User: The target, a DUF1902 domain-containing protein from an Anaerolineae bacterium, is: MQSTDNGDRQQASSFPITITWETAAPVKLDYGQFHAAGNAMPQVRSFRRLSEVGELDDQLAHVRAAITAALEQILTGMQPTRAQLDEFPDEIASATLVAANARLSVTGVVLLDLTIETLSARA

The starting nanobody is: QVQLQESGGGLVQAGGSLRLSCAASGNFDEGMVVGWYRQAPGKEREFVAGITRRLTFYADSVKGRFTISRDNAKNTVYLQMNSLKPEDTAVYYCAAYDPEEYRFYWGQGTQVTVSS

Co-folded model of the target and the binder:
Amino acid sequence: MQSTDNGDRQQASSFPITITWETAAPVKLDYGQFHAAGNAMPQVRSFRRLSEVGELDDQLAHVRAAITAALEQILTGMQPTRAQLDEFPDEIASATLVAANARLSVTGVVLLDLTIETLSARA
Amino acid sequence: QVQLQESGGGLVQAGGSLRLSCAASGNFDEGMVVGWYRQAPGKEREFVAGITRRLTFYADSVKGRFTISRDNAKNTVYLQMNSLKPEDTAVYYCAAYDPEEYRFYWGQGTQVTVSS
């Protein structure tokens, strides 16, 4: 009765389908600073690896950190013009997703989707 | 439904250069993100460089030495690798990410060996 055959189902059902993320510090480019925020769709691939990160709050913080570090990597590496930032935010989001998944590869989570809702200059 | 074929790997001395090619066929489209990954023996696969329709991006370890580019007429993505170091030794894989279907497609890999 008490021996369910899958404790992993309990862990999986508690992990969110969609998360929000936000840069804690502005992303610094040569010509200015930017605040960014958006959504992502994480998928658990390995509960064992994910449990090694910590509890749910630690796991979510780790995923969010991978996203924001990846965005910083993309933007500082590209040094996009302001026109490029305005013209193709979806391509920046897709590039960020790819870089974030590289950072997450050993943690048992993969991002299926990532959106940038806000990408705005800060003085 | 997307096939990727890498070529251009080989043996090169440190400081040398190689150019890798990734030829895409099937239902490949310009909305996909194409990237290069590498895996050294006993290590996890790591991201090297990526390209979208209009953007390029790089891992910190290769920035300034490697250049990713695309020839749309040939459906081919290139990785120009300059100033090669022994730590660049790995199997290099081409991959394509389809953001509409949430899928990765992988090539077979090509060996790059950089001798001291």

Where do they meet?

Advisor: On a largely helical target surface that includes Met78, Glu91 and Val98, and on a neighbouring strand carrying Leu112 and Asp113. The nanobody uses its CDRs and some framework, numbered sequentially along the chain. All structures and binding outcomes here are computer predictions, not measurements.

User: Does R54Y/P99S weaken binding?

Advisor: Yes, it is predicted to, so the start remains the running best. In CDR2, Tyr54 still lies against target Phe88 and Glu91 but loses arginine's salt bridge and backbone hydrogen bond to Glu91, a plausible cost. In CDR3, Ser99 gives up proline's faint contact with target Ser94.

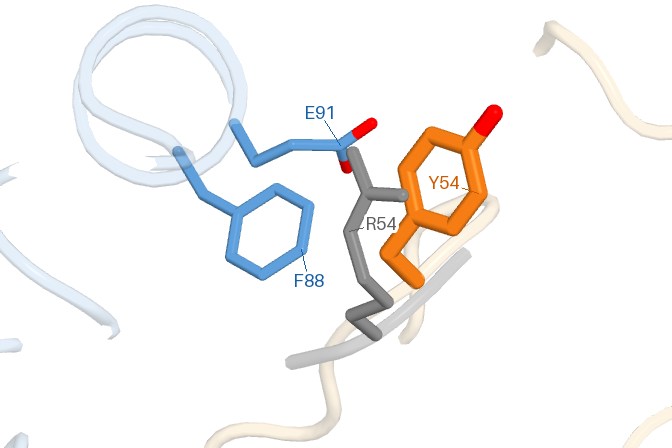
R54Y beside target Phe88 and Glu91, with the old side chain gray, the new orange and target residues blue. In every panel, a dashed line is a polar contact in that particular model; the description keeps to bonds found in a majority of the models.

User: With T52K/Y97F, is binding tightened or loosened?

Advisor: Greatly loosened, by the look of the prediction, which finds no reliable arrangement. Thr52 in CDR2 hydrogen-bonds to target Glu91, and Tyr97 in CDR3 to the backbone of target Leu112. Lysine is much longer and phenylalanine lacks the hydroxyl, so either could be responsible.

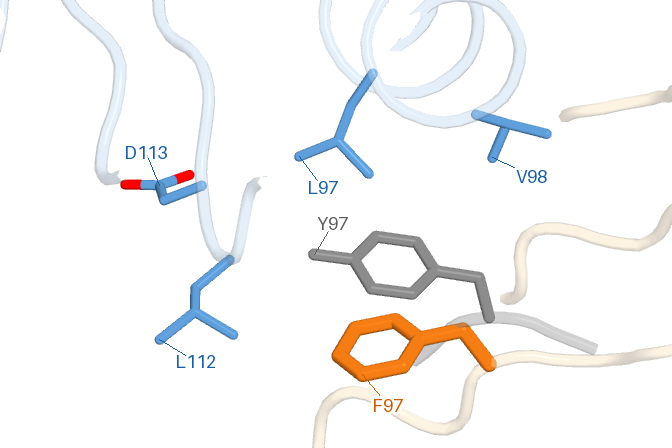
Y97F overlaid on the earlier pose, near target Leu97, Val98 and Leu112.

User: Is L55F/F104I a poorer binder than the running best?

Advisor: No, it is predicted to be better, and both mutations carry forward. Phe55 keeps leucine's contacts with target Met78, Phe88 and Glu91 and adds Pro80 and Gln84, so the ring may fill this patch more fully. Position 104 in CDR3 stays peripheral, with isoleucine brushing target Asn101, Val110 and Leu111.

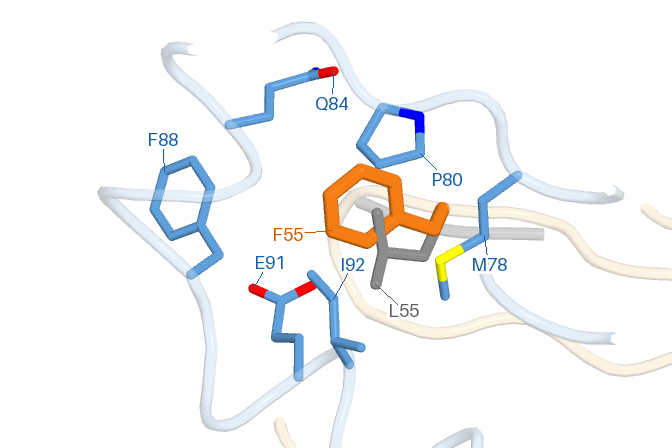
L55F among target Met78, Pro80, Gln84 and Phe88.

User: Could Y58H/Y97V boost affinity?

Advisor: No, predicted binding falls sharply, so neither stays. Val97 touches target Val98 but loses tyrosine's contacts with Ser94 and Leu97 and its bond to Leu112, probably for lack of reach. Position 58 in CDR2 is marginal before and after.

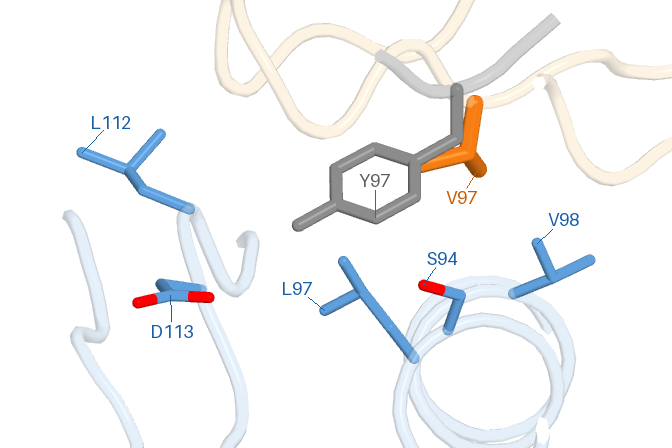
Y97V near target Ser94, Leu97, Val98 and Leu112.

User: Would F55V/Y97Q disrupt binding?

Advisor: Yes, severely in the prediction, and it is dropped. The mutations remove rings from both the target's Met78 patch and its Leu97 region, but with no dependable docking geometry, the blame cannot be divided.

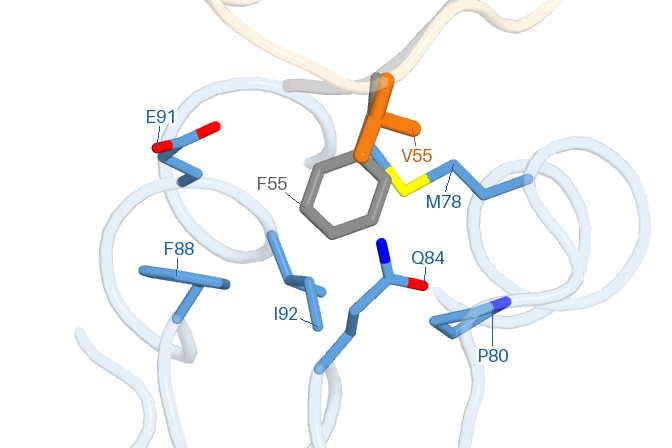
F55V overlaid on the earlier pose, near target Met78, Pro80 and Phe88.

User: Is it true that R54L/P99H leaves binding unaffected?

Advisor: No, predicted binding drops steeply, ruling it out. Leu54 stays against target Phe88 and Glu91 but, like tyrosine, loses the polar links to Glu91. His99 only grazes target Asp113, and framework Tyr37 loses its hydrogen bond to the backbone of target Val98.

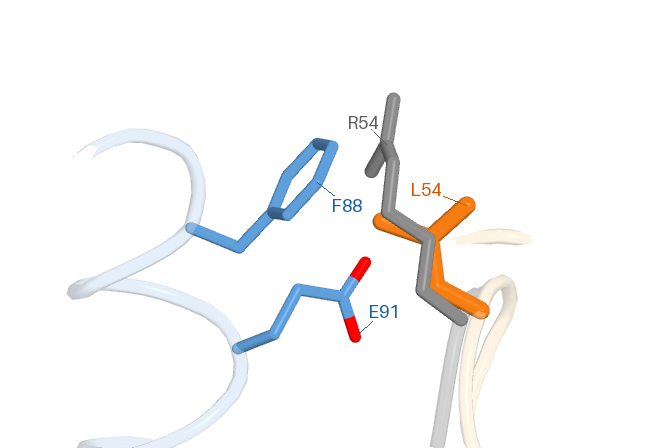
R54L beside target Phe88 and Glu91.

User: Does F55S/T56S weaken binding?

Advisor: Yes, greatly by prediction, so it is discarded. Ser55 only skims target Met78 and Glu91, and seems too small and polar for the patch phenylalanine covers. Ser56 loses threonine's faint touch on target Met78.

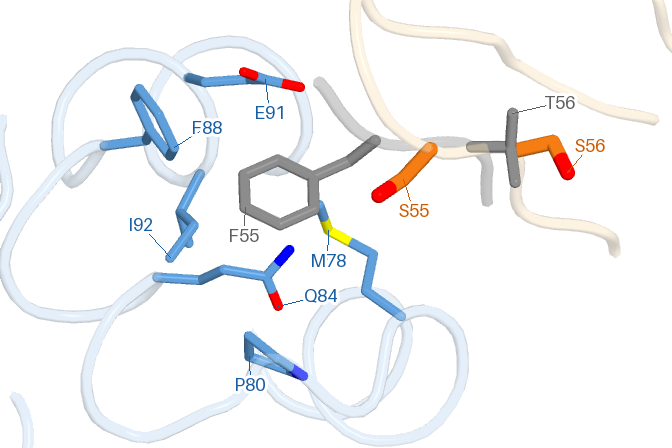
F55S/T56S near target Met78, Phe88 and Glu91.

User: Does R53G/F57E tighten or loosen binding?

Advisor: It loosens predicted binding drastically, leaving no trustworthy pose, and is rejected. Phe57 in CDR2 rests on target Ile74, Met78 and Ala95, a nonpolar surface likely to resist glutamate. Arg53 hardly contacts the target, though glycine could make the loop floppier.

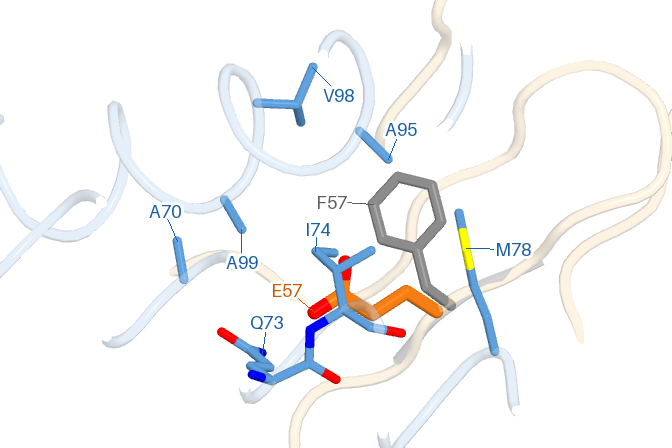
F57E overlaid on the earlier pose, near target Ile74, Met78 and Ala95.

User: Is R54Q/Y102F a poorer binder than the running best?

Advisor: No, it is predicted to be equivalent, so the running best stands. Gln54 loses the salt bridge to target Glu91 but keeps the backbone hydrogen bond, suggesting the charge is dispensable. In CDR3, Phe102 retains tyrosine's contacts with target Met41 and Asp113 and adds Leu112.

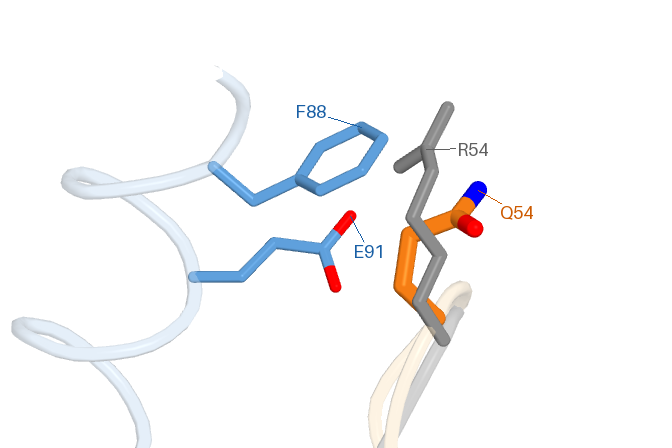
R54Q beside target Phe88 and Glu91.

User: Could Y58D/Y97D strengthen binding?

Advisor: No, it is expected to reduce binding heavily and is set aside. Asp97 touches target Val98 but loses the bond to Leu112, and its charge probably suits these nonpolar neighbours poorly. Asp58 loses a slight contact with target Gln73.

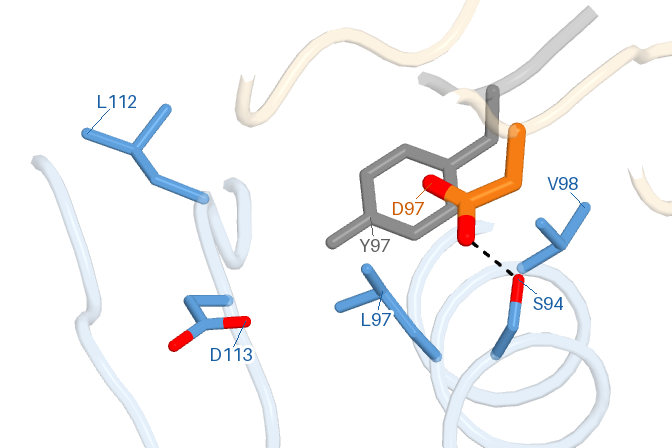
Y97D near target Leu97, Val98, Leu112 and Asp113.

User: Would T52S/Y97R disrupt binding?

Advisor: Yes, predicted binding is weaker, so neither is kept. Ser52 preserves the hydrogen bond to target Glu91. Arg97 still bonds to target Leu112 and adds a salt bridge to Asp113, though it loses Ser94. The contacts do not clearly explain the decline.

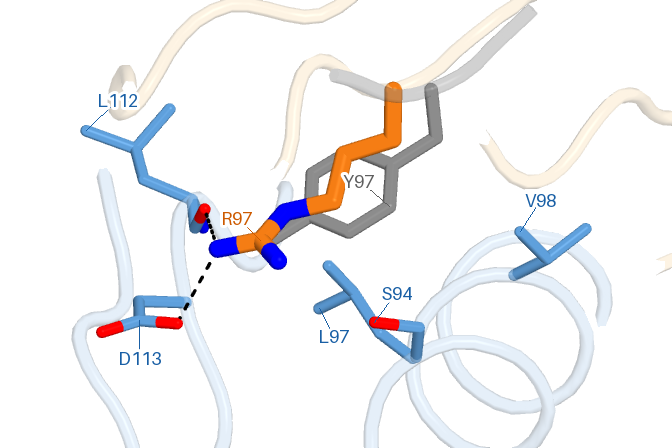
Y97R near target Leu97, Leu112 and Asp113.

User: Would P99R/Y102K leave binding unaffected?

Advisor: No, predicted binding rises, making this the running best. Where proline hardly reaches the target, Arg99 forms salt bridges with Asp90 and Asp113 and hydrogen-bonds to Ser94 and the Leu114 backbone. Lys102 lies against target Met41, Leu112 and Asp113. Positive charge seems to suit this acidic area, though neither mutation is tested alone.

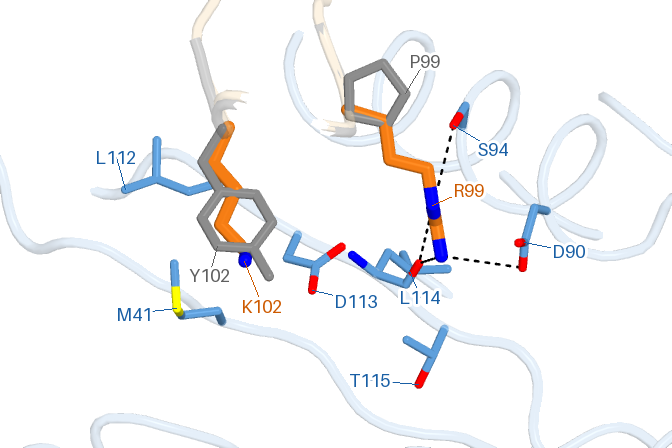
P99R/Y102K among target Met41, Asp90, Asp113 and Leu114.

User: Does F57L/R99N weaken binding?

Advisor: Yes, by a large predicted margin, and it is dropped. Asn99, short and neutral, forfeits arginine's salt bridges and hydrogen bonds. Leu57 keeps target Ile74 and Met78 but trades Ala95 for Gly77, and framework contacts shift too.

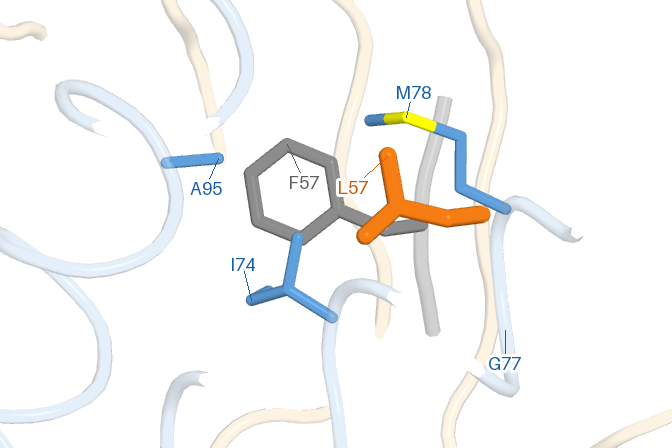
F57L near target Ile74, Gly77, Met78 and Ala95.

User: With F55V/F57Y, is binding tightened or loosened?

Advisor: Seemingly neither in the prediction, so the running best holds. Val55 retains only target Met78 and Phe88, while Tyr57 keeps phenylalanine's partners. New contacts, such as binder Tyr37 with target Ala99, may compensate. Valine at 55 is therefore tolerable in this combination.

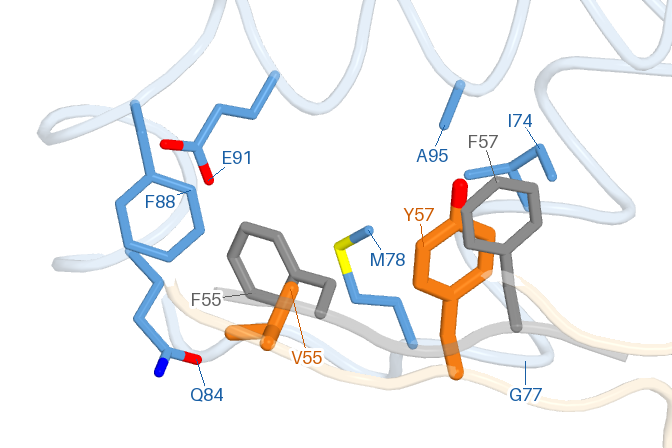
F55V/F57Y near target Ile74, Met78, Phe88 and Ala95.

User: Is F55Y/A59I a poorer binder than the running best?

Advisor: Yes, far poorer by prediction, and it is rejected. Tyr55 loses target Pro80 and Phe88, perhaps because its hydroxyl fits badly there. Ile59, like alanine, only brushes target Gln73, but its bulk could also matter.

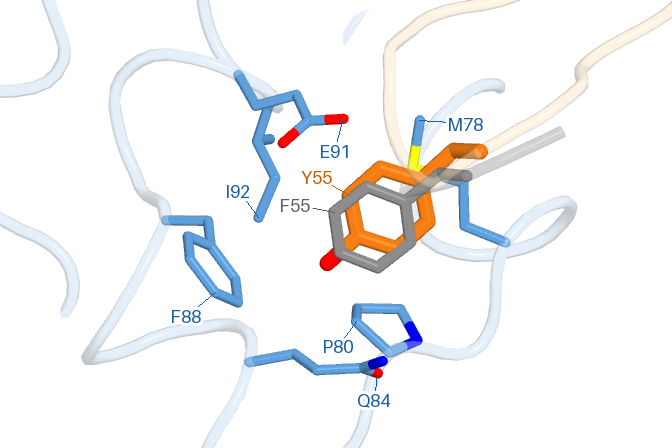
F55Y among target Met78, Pro80, Gln84 and Phe88.

User: Could R53L/Y97E boost affinity?

Advisor: No, computed binding falls a long way, so neither stays. Leu53 gains a backbone hydrogen bond to target Glu91, but Glu97 loses the bond to target Leu112 and may be repelled by nearby Asp113. Binder Tyr37 also lets go of target Val98 and Ala102.

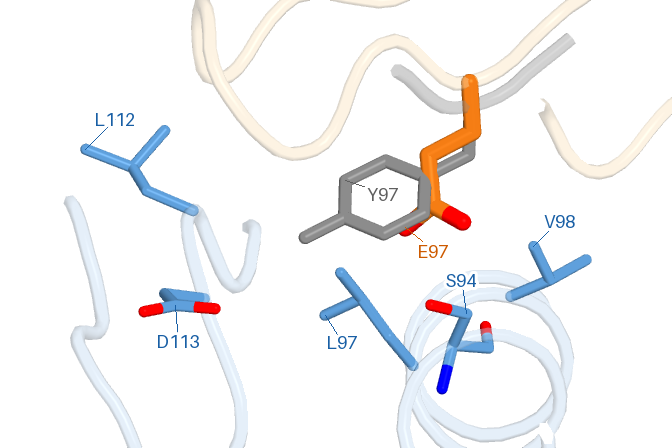
Y97E near target Leu97, Val98, Leu112 and Asp113.

User: Would V33T/R54H disrupt binding?

Advisor: No, it enhances predicted binding and becomes the running best. His54 swaps the salt bridge to target Glu91 for a hydrogen bond, keeping the backbone bond and the Phe88 contact. Thr33 in CDR1 meets target Ser94 and Val98, as valine does. Binder Lys63 gains a bond to the target Gly77 backbone, while Arg99 loses its bond to Ser94. Either mutation could account for the gain.

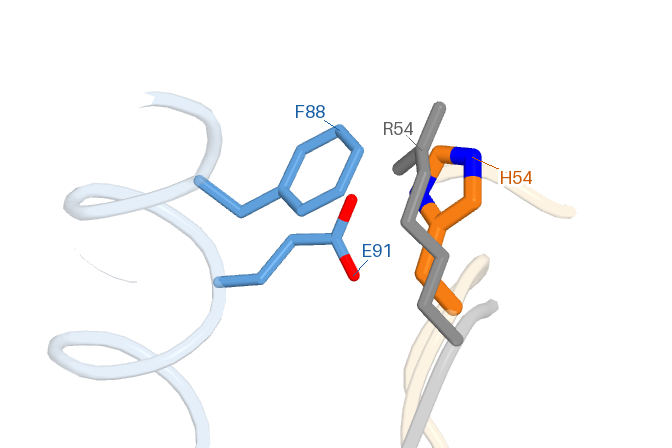
R54H beside target Phe88 and Glu91.

User: Is it true that T52M/H54Y leaves binding unaffected?

Advisor: No, predicted binding drops sharply, and it is discarded. Met52 still touches target Glu91 but loses threonine's hydrogen bond, and Tyr54 makes no lasting contact. Stripping these polar links from Glu91 is the likely cause.

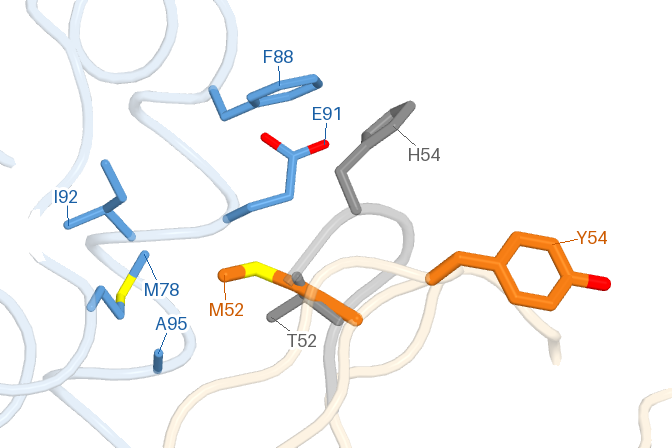
T52M/H54Y near target Phe88 and Glu91.

User: Which design comes out best?

Advisor: The one carrying V33T/R54H/L55F/P99R/Y102K/F104I, with a confidently modelled interface and far better predicted binding than the start: QVQLQESGGGLVQAGGSLRLSCAASGNFDEGMTVGWYRQAPGKEREFVAGITRHFTFYADSVKGRFTISRDNAKNTVYLQMNSLKPEDTAVYYCAAYDREEKRIYWGQGTQVTVSS

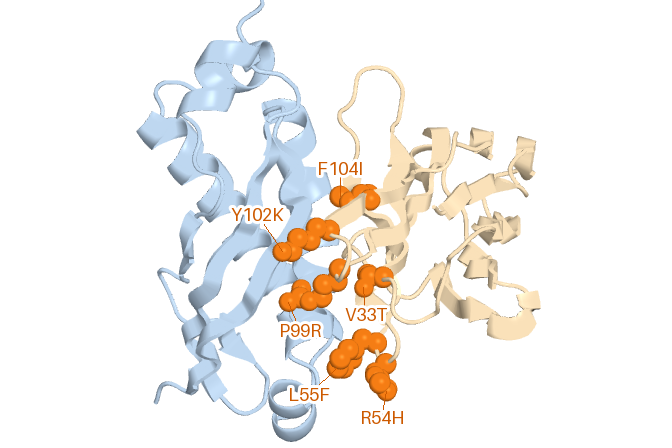
The final complex, with the target pale blue, the binder pale orange and side chains that differ from the start as orange spheres.

User: What does this target want from a binder?

Advisor: The predictions favor hydrogen bonds to target Glu91, from a small hydroxyl side chain at binder position 52 and a polar residue such as histidine at 54. They favor phenylalanine at 55 and an aromatic ring at 57 over the nonpolar surface around target Met78. In CDR3, they favor Tyr97 reaching the target Leu112 backbone, and Arg99 with Lys102 by the acidic area of target Asp90 and Asp113. Binder Thr33, Tyr37 and Phe47 complete the interface around target Val98.

They argue against long side chains at 52, leucine or tyrosine at 54, serine or tyrosine at 55, glutamate at 57, and every tested replacement of Tyr97. Because every step pairs two mutations, each single-position preference remains an inference.